Biochemist: A lone tryptophan sits among the lysines of this site on a Neisseria DNA-binding helix-turn-helix protein. What does an antibody Fv need to fit there?

The target: MDNSFELSSKLLGERLKKIRTDNGYSREQLSELFGISRASIQNYENGERSPNADYLVQFYKHFGINLHWLLTGNKAAKFQDFIDSVSSPREEVLLHLARQMDSRTLNHLIDFLMDVYAKK

The starting Fv: VH: EVQLVESGGGLVQPGKSLKLSCEASGFTFSRRFMHWVRQAPGRGLESVAYINMDGDVKKYADAVKGRFTVSRDNAKNLLFLQMNILKSEDTAMYYCARGNQILDYWGQGTMVTVSS VL: DIQMTQSPSSLPASLGDRVTINCQASQDILSGLNWYQQKPGKAPKLLIYYTDNLEDGVPSRFSGSGSGRDSSFTISSLESEDIGSYYCQQGYLLLSTFGPGTKLEIK

Predicted starting complex, target first:
């Protein structure tokens, strides 16, 4: 069980690092932009710690990268359509609840949704 | 139902300024990255600028850096391109496009002609 | 900066032909490659996203493939409405880059 999380964190970390470096950002620059310590960014990139939801949200807001692909390696769908389609009562409730969550709770919700989406 | 309508193009002399607008409807504008893409007559597509959802991340093509400014008004569903110190090389059709990685909807464009 | 190339630059073809357009990025773009069609006098239209995903409403005769730096776009059987220019685009870096385009003409 713990080996699957370590392997997932390693591959995720490698993708995070590649996107940052290919876009020409240092860890110091992202630390300043996101308000997250350089050490945390390094730990995320090296796979020593999974990034929290706050980092993932800021990463998406800055780079606009498909978060489903970032987290799973699977490019099956356009993630931006999911975010953009807040027109149903159920979607409005979901977004409202997500905005009230702390980072840990939101991170668990994101993991659940990504798992469901990847099985499509 | 998604619509992007550009305006503000026209004929302008070199060195002058022009401000383009794009009015968005049919989607939640404040949750989408936006792009300006231009096409000189008979030429290919060239990215000009993009702006993230909150307007705090902006990127520009080298050819327009320091002269053009992208901005957005999420309350009014408007995207802007302020073009200063216009050059003949800026003559192009200017498109408003939705997205950053994928530009999934495009307006019909507004023509900017920079000529003496 | 990612440079994008496309070949051929001009492609005359007959109705019913299988048509292939190639695109190459100057570096790996992690399948962040999209294809657009621009008919004469019209705005570009998204056809293919993330290398091989067909946009909703796009006919199944259109397809994409590729890996790493190299991608291709195929029309399995050319129809008269397919006349226009085709562009690949990298959507990997913050500011995207387009290929120079391929003008598809019916003989």

Structural biologist: All the structures and outcomes here are computed predictions, untested by experiment. Numbering runs sequentially along each chain. Antibody residues carry VH or VL; the others are the target's. Each variant is compared with the parent sequence, the best so far.

Biochemist: What does VH R32S with VL S31N do?

Structural biologist: Predicted affinity is lower, so the parent sequence stays. VH Arg32 forms salt bridges with Asp81 and Asp84, which serine cannot replace, while VL Ser31 only grazes Lys75. Losing the arginine may matter more, but the variant cannot be placed reliably.

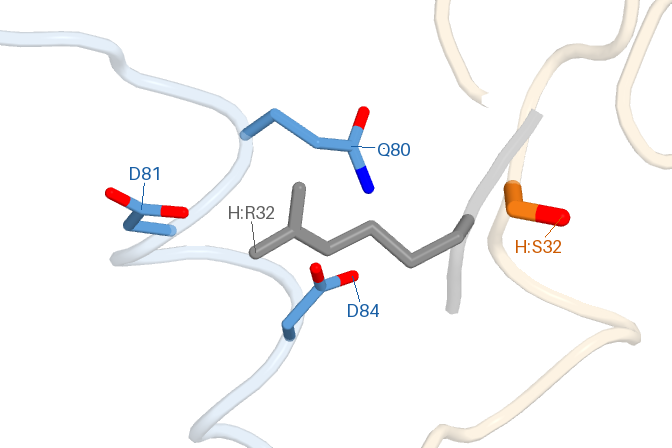
VH R32S, with the old side chain gray, the new one orange, and target Gln80, Asp81 and Asp84 blue. Only one of the repeated predictions is pictured each time, with dashes for its possible hydrogen bonds; only those that persist from model to model count as bonds in the text.

Biochemist: And VH T28R/I102T?

Structural biologist: Predicted affinity is about the same, and neither edit is kept. VH Arg28 just reaches Asp84, where threonine has no steady contact. VH Thr102 gives up isoleucine's packing against Lys78 and only brushes Gln80.

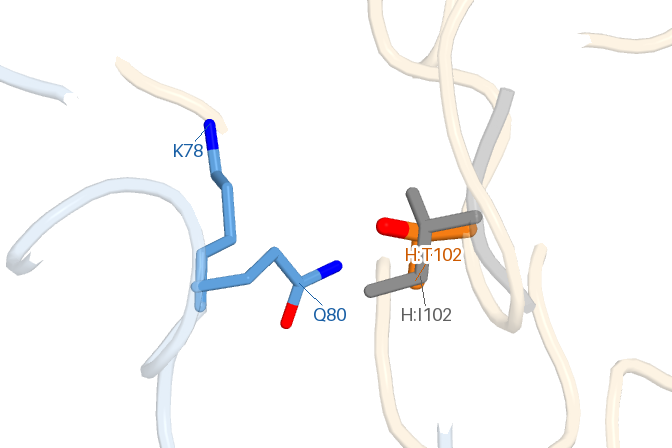
VH I102T with target Lys78 and Gln80.

Biochemist: How about VH R32Y with VL L30P?

Structural biologist: That pair is expected to help and enters the parent sequence. VH Tyr32 trades the salt bridges for packing and a hydrogen bond at Asp84, still touching Gln80. VL Pro30 loses leucine's backbone hydrogen bond to Lys75 but stays against Lys18 and Trp69. Nearby, VL Asp28 and VL Tyr92 gain bonds to Lys18, so proline may settle the loop, though either edit could be responsible.

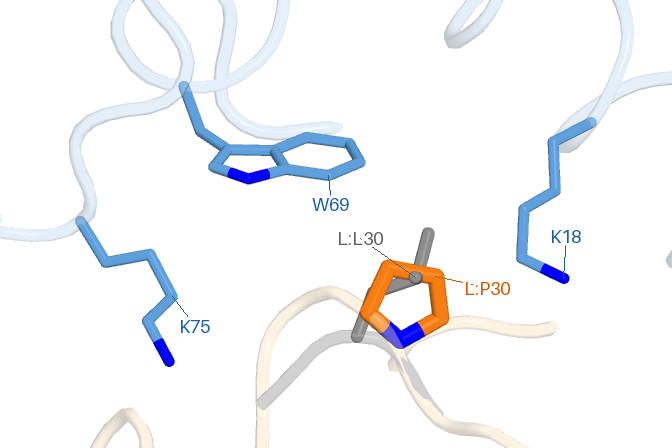
VL L30P with target Lys18, Trp69 and Lys75.

Biochemist: VH D54N with VL G32V?

Structural biologist: They are expected to hurt and are dropped. Neutral VH Asn54 loses the salt bridge to Lys61, a plausible cost. VL Val32 loses glycine's faint contact with Lys75, and packing on Ile65 is lost elsewhere.

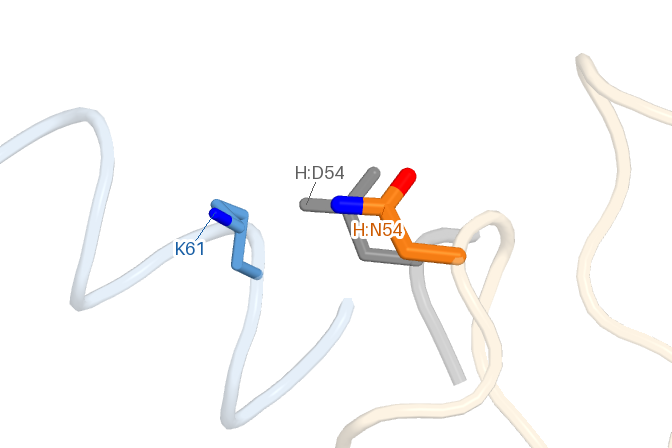
VH D54N with target Lys61.

Biochemist: What about VH Y50W with VL N53Y?

Structural biologist: Little change is predicted, so the parent sequence stands. VL Tyr53 rests on Lys75 and Ala76, which asparagine hardly reaches, but VH Trp50 loses tyrosine's hydrogen bond to the His62 backbone. The effects may cancel.

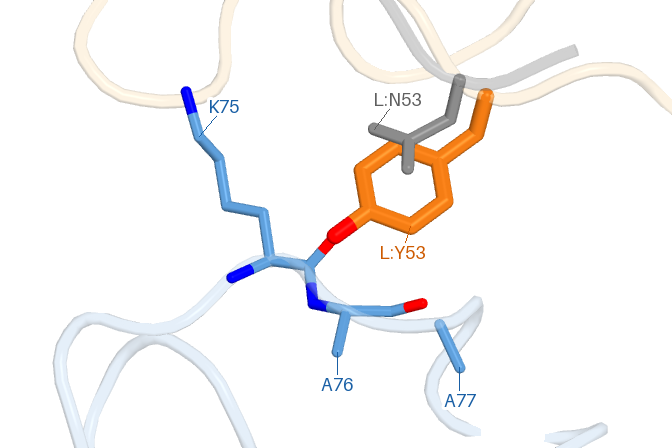
VL N53Y with target Lys75, Ala76 and Ala77.

Biochemist: And VH F33H/V57I?

Structural biologist: Predicted affinity is lower, and both are discarded. VH His33 gains hydrogen bonds to the backbone of Tyr60, Lys61 and Gly64, but loses phenylalanine's packing on Tyr60. VH Ile57 keeps His62 and adds Leu33. Perhaps the new bonds do not repay stripping water from a polar ring.

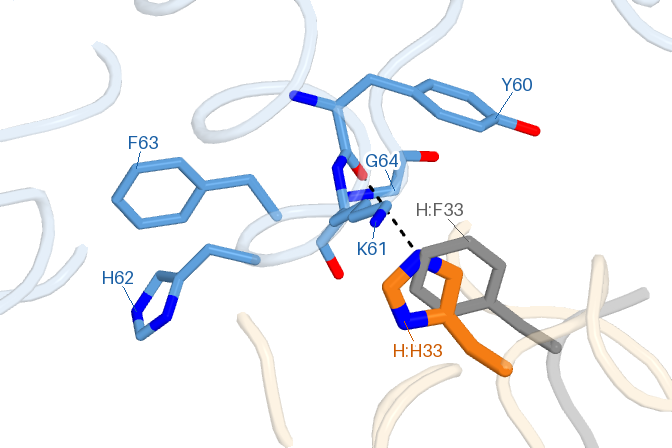
VH F33H with target Tyr60, Lys61 and Gly64.

Biochemist: What happens with VH D104T and VL Y92A?

Structural biologist: They are expected to hurt badly, so neither stays. The variant's placement is uncertain. In the parent sequence, VH Asp104 pairs with Lys78, while VL Tyr92 covers Ile19 and Ile65 and hydrogen-bonds to Asp22. Threonine lacks the charge and alanine the ring, so two anchors probably go together.

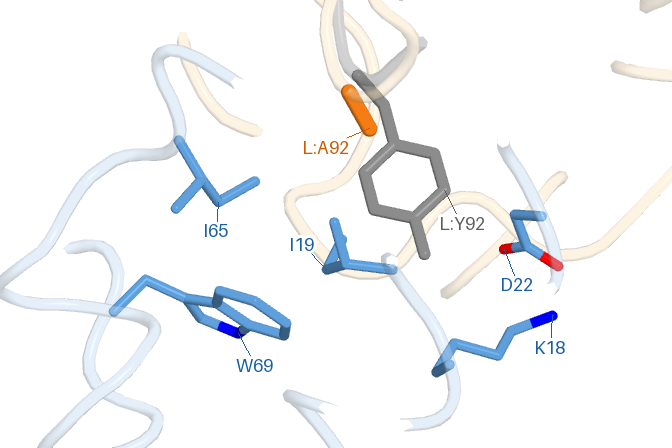
VL Y92A with target Ile19, Asp22 and Ile65.

Biochemist: VL P30Q/Y50I?

Structural biologist: Predicted affinity is far lower, and the parent sequence holds. Without a trustworthy structure, I can only infer why. Glutamine may disturb the fit of VL Pro30 against Lys18 and Trp69, and isoleucine cannot reproduce the hydrogen bond from VL Tyr50 to Asn66.

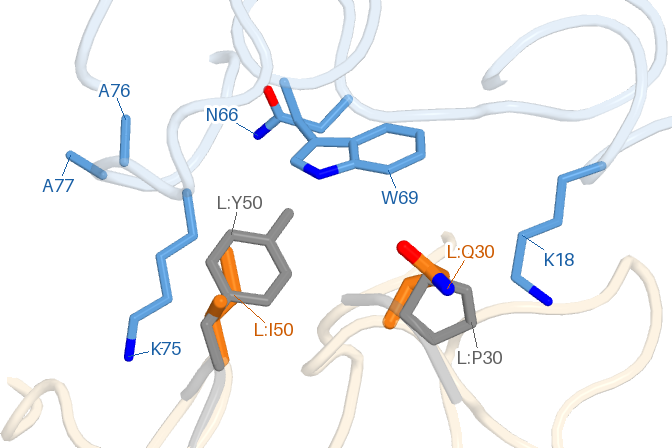
VL P30Q/Y50I with target Lys18, Asn66, Trp69 and Lys75.

Biochemist: How does VH I102F with VL S31L fare?

Structural biologist: Predicted affinity is higher, and both carry forward. VL Leu31 lies against Trp69 and Lys75, where serine only skims the lysine. VH Phe102 keeps the Lys78 contact, and VH Asn100 gains a hydrogen bond to Tyr60. Larger nonpolar groups plausibly suit the indole and the lysines' hydrocarbon stems, although neither edit is tested alone.

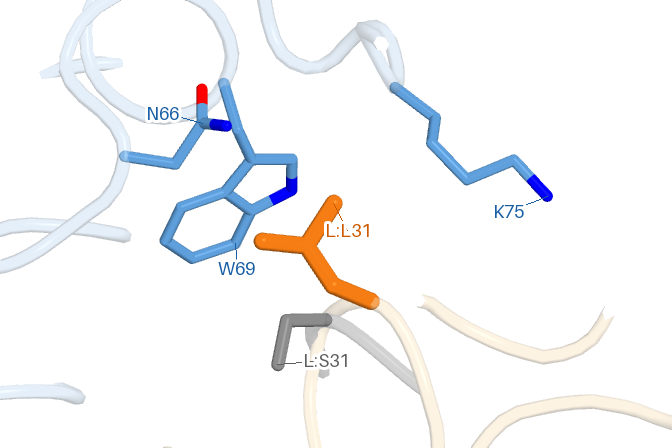
VL S31L with target Asn66, Trp69 and Lys75.

Biochemist: And VL Y49F/Y92Q?

Structural biologist: This variant is expected to hurt and is set aside. VL Phe49 meets Lys78 as tyrosine does. VL Gln92 touches Ile19 and Ile65 but loses Asp22, and the salt bridge from VL Asp28 to Lys18 disappears. That makes VL Y92Q the likelier cause.

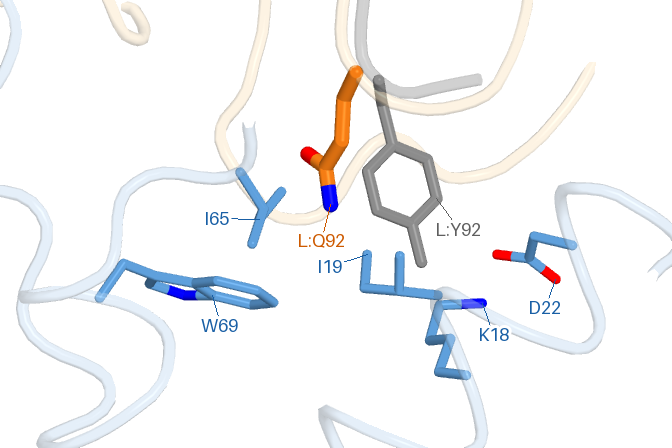
VL Y92Q with target Lys18, Ile19, Asp22 and Ile65.

Biochemist: What of VL Y49G/L94F?

Structural biologist: It is predicted to be roughly neutral and is not adopted. VL Gly49 leaves Lys78. VL Phe94 keeps Phe63 and adds Gly64, but loses Tyr25, His62 and a backbone hydrogen bond to Asn23. The contacts do not explain why these losses cost so little.

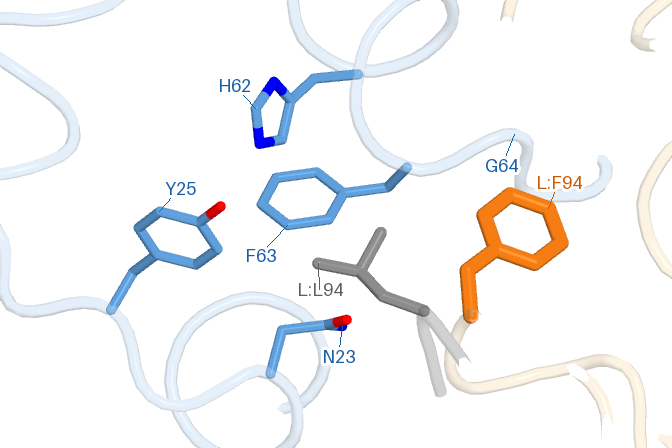
VL L94F with target Asn23, Tyr25, His62, Phe63 and Gly64.

Biochemist: VH M53Y with VL L93I?

Structural biologist: With higher predicted affinity, this becomes the parent sequence. VH Tyr53 keeps methionine's contacts with Tyr60 and Lys61 and extends to Pro89. VL Ile93 touches Asn23 as well as Asp22. Elsewhere, VH Asp56 gains a salt bridge to Lys61, while VH Gln101 loses Ile65 and Asn66. The benefit may come from this wider rearrangement.

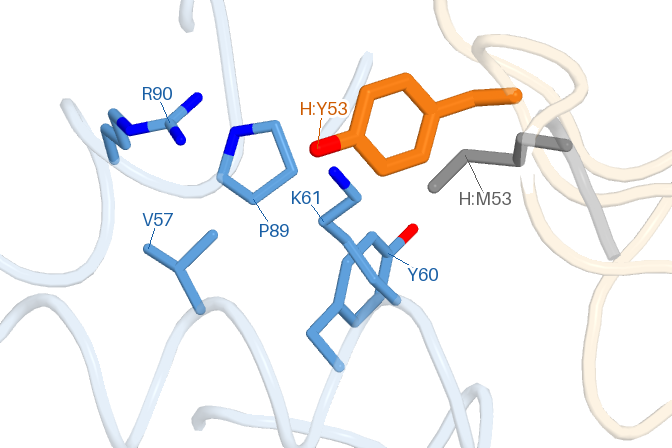
VH M53Y with target Tyr60, Lys61 and Pro89.

Biochemist: And VH R31N/Y53M?

Structural biologist: Predicted affinity hardly moves, so the parent sequence remains. VH Asn31 keeps Ile83 but loses arginine's hydrogen bonds to the backbone of Asp84, Val86 and Ser87, and VH Met53 gives up Pro89. Those contacts appear dispensable, which cautions against crediting VH Tyr53 alone for the previous gain.

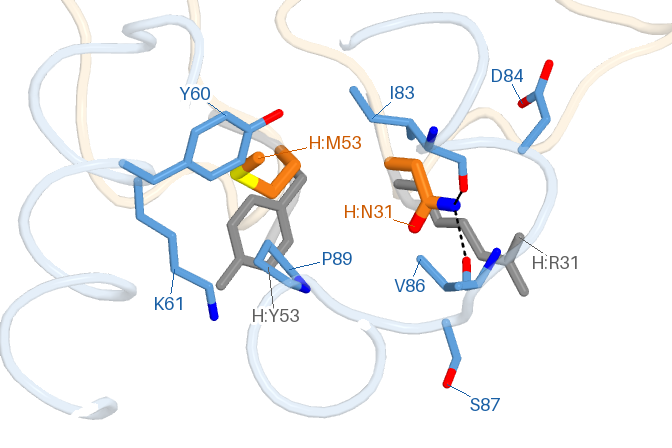
VH R31N/Y53M with target Ile83, Asp84, Val86, Ser87 and Pro89.

Biochemist: What about VH N52Y with VL Y92R?

Structural biologist: Predicted affinity is much lower, and the pair is rejected. No dependable structure emerges. A bulky ring may disrupt the hydrogen bond from VH Asn52 to the Lys61 backbone. Arginine could in principle pair with Asp22, but may poorly replace the VL Tyr92 ring on Ile19.

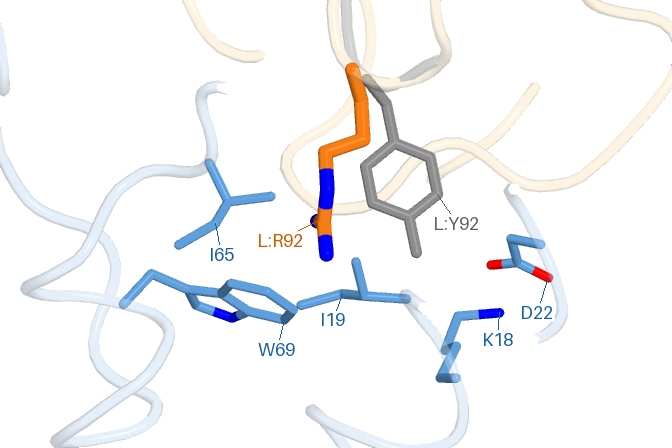
VL Y92R, laid onto the parent sequence's pose, with target Lys18, Ile19 and Asp22.

Biochemist: Which design is best overall?

Structural biologist: The one carrying VH R32Y/M53Y/I102F and VL L30P/S31L/L93I. Its predicted affinity is far higher than the starting Fv's, and its interface is modelled with confidence.

Its sequence: VH: EVQLVESGGGLVQPGKSLKLSCEASGFTFSRYFMHWVRQAPGRGLESVAYINYDGDVKKYADAVKGRFTVSRDNAKNLLFLQMNILKSEDTAMYYCARGNQFLDYWGQGTMVTVSS VL: DIQMTQSPSSLPASLGDRVTINCQASQDIPLGLNWYQQKPGKAPKLLIYYTDNLEDGVPSRFSGSGSGRDSSFTISSLESEDIGSYYCQQGYILLSTFGPGTKLEIK

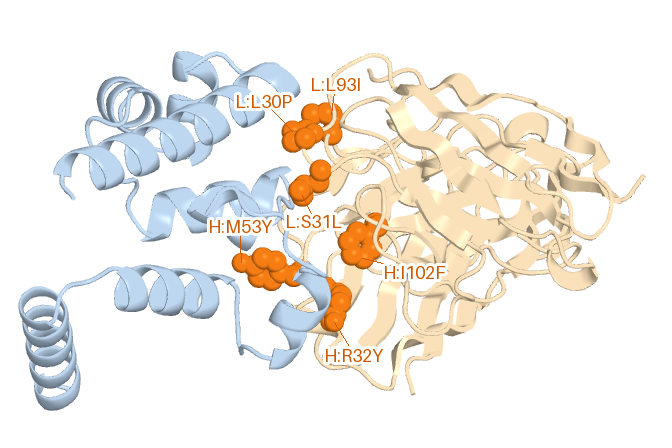
The final complex, with the target pale blue, the Fv pale orange and side chains that differ from the start as orange spheres.

Biochemist: So what does this target want?

Structural biologist: Edits come in pairs, so single positions remain inferences. The predictions favor nonpolar side chains at VL 30 and 31 against Trp69, and aromatic rings at VH 32 by Gln80 and Asp84, VH 33 on Tyr60 and VH 102 on Lys78. VH 53 seems to accept tyrosine or methionine, and the best design has isoleucine at VL 93. They also favor keeping the tyrosines at VL 50 and 92, bonded to Asn66 and Asp22, and the aspartates at VH 54 and 104, facing Lys61 and Lys78. They argue against neutralizing those acids, replacing those tyrosines, adding bulk at VH 52, or trading packing for polarity at VH 33.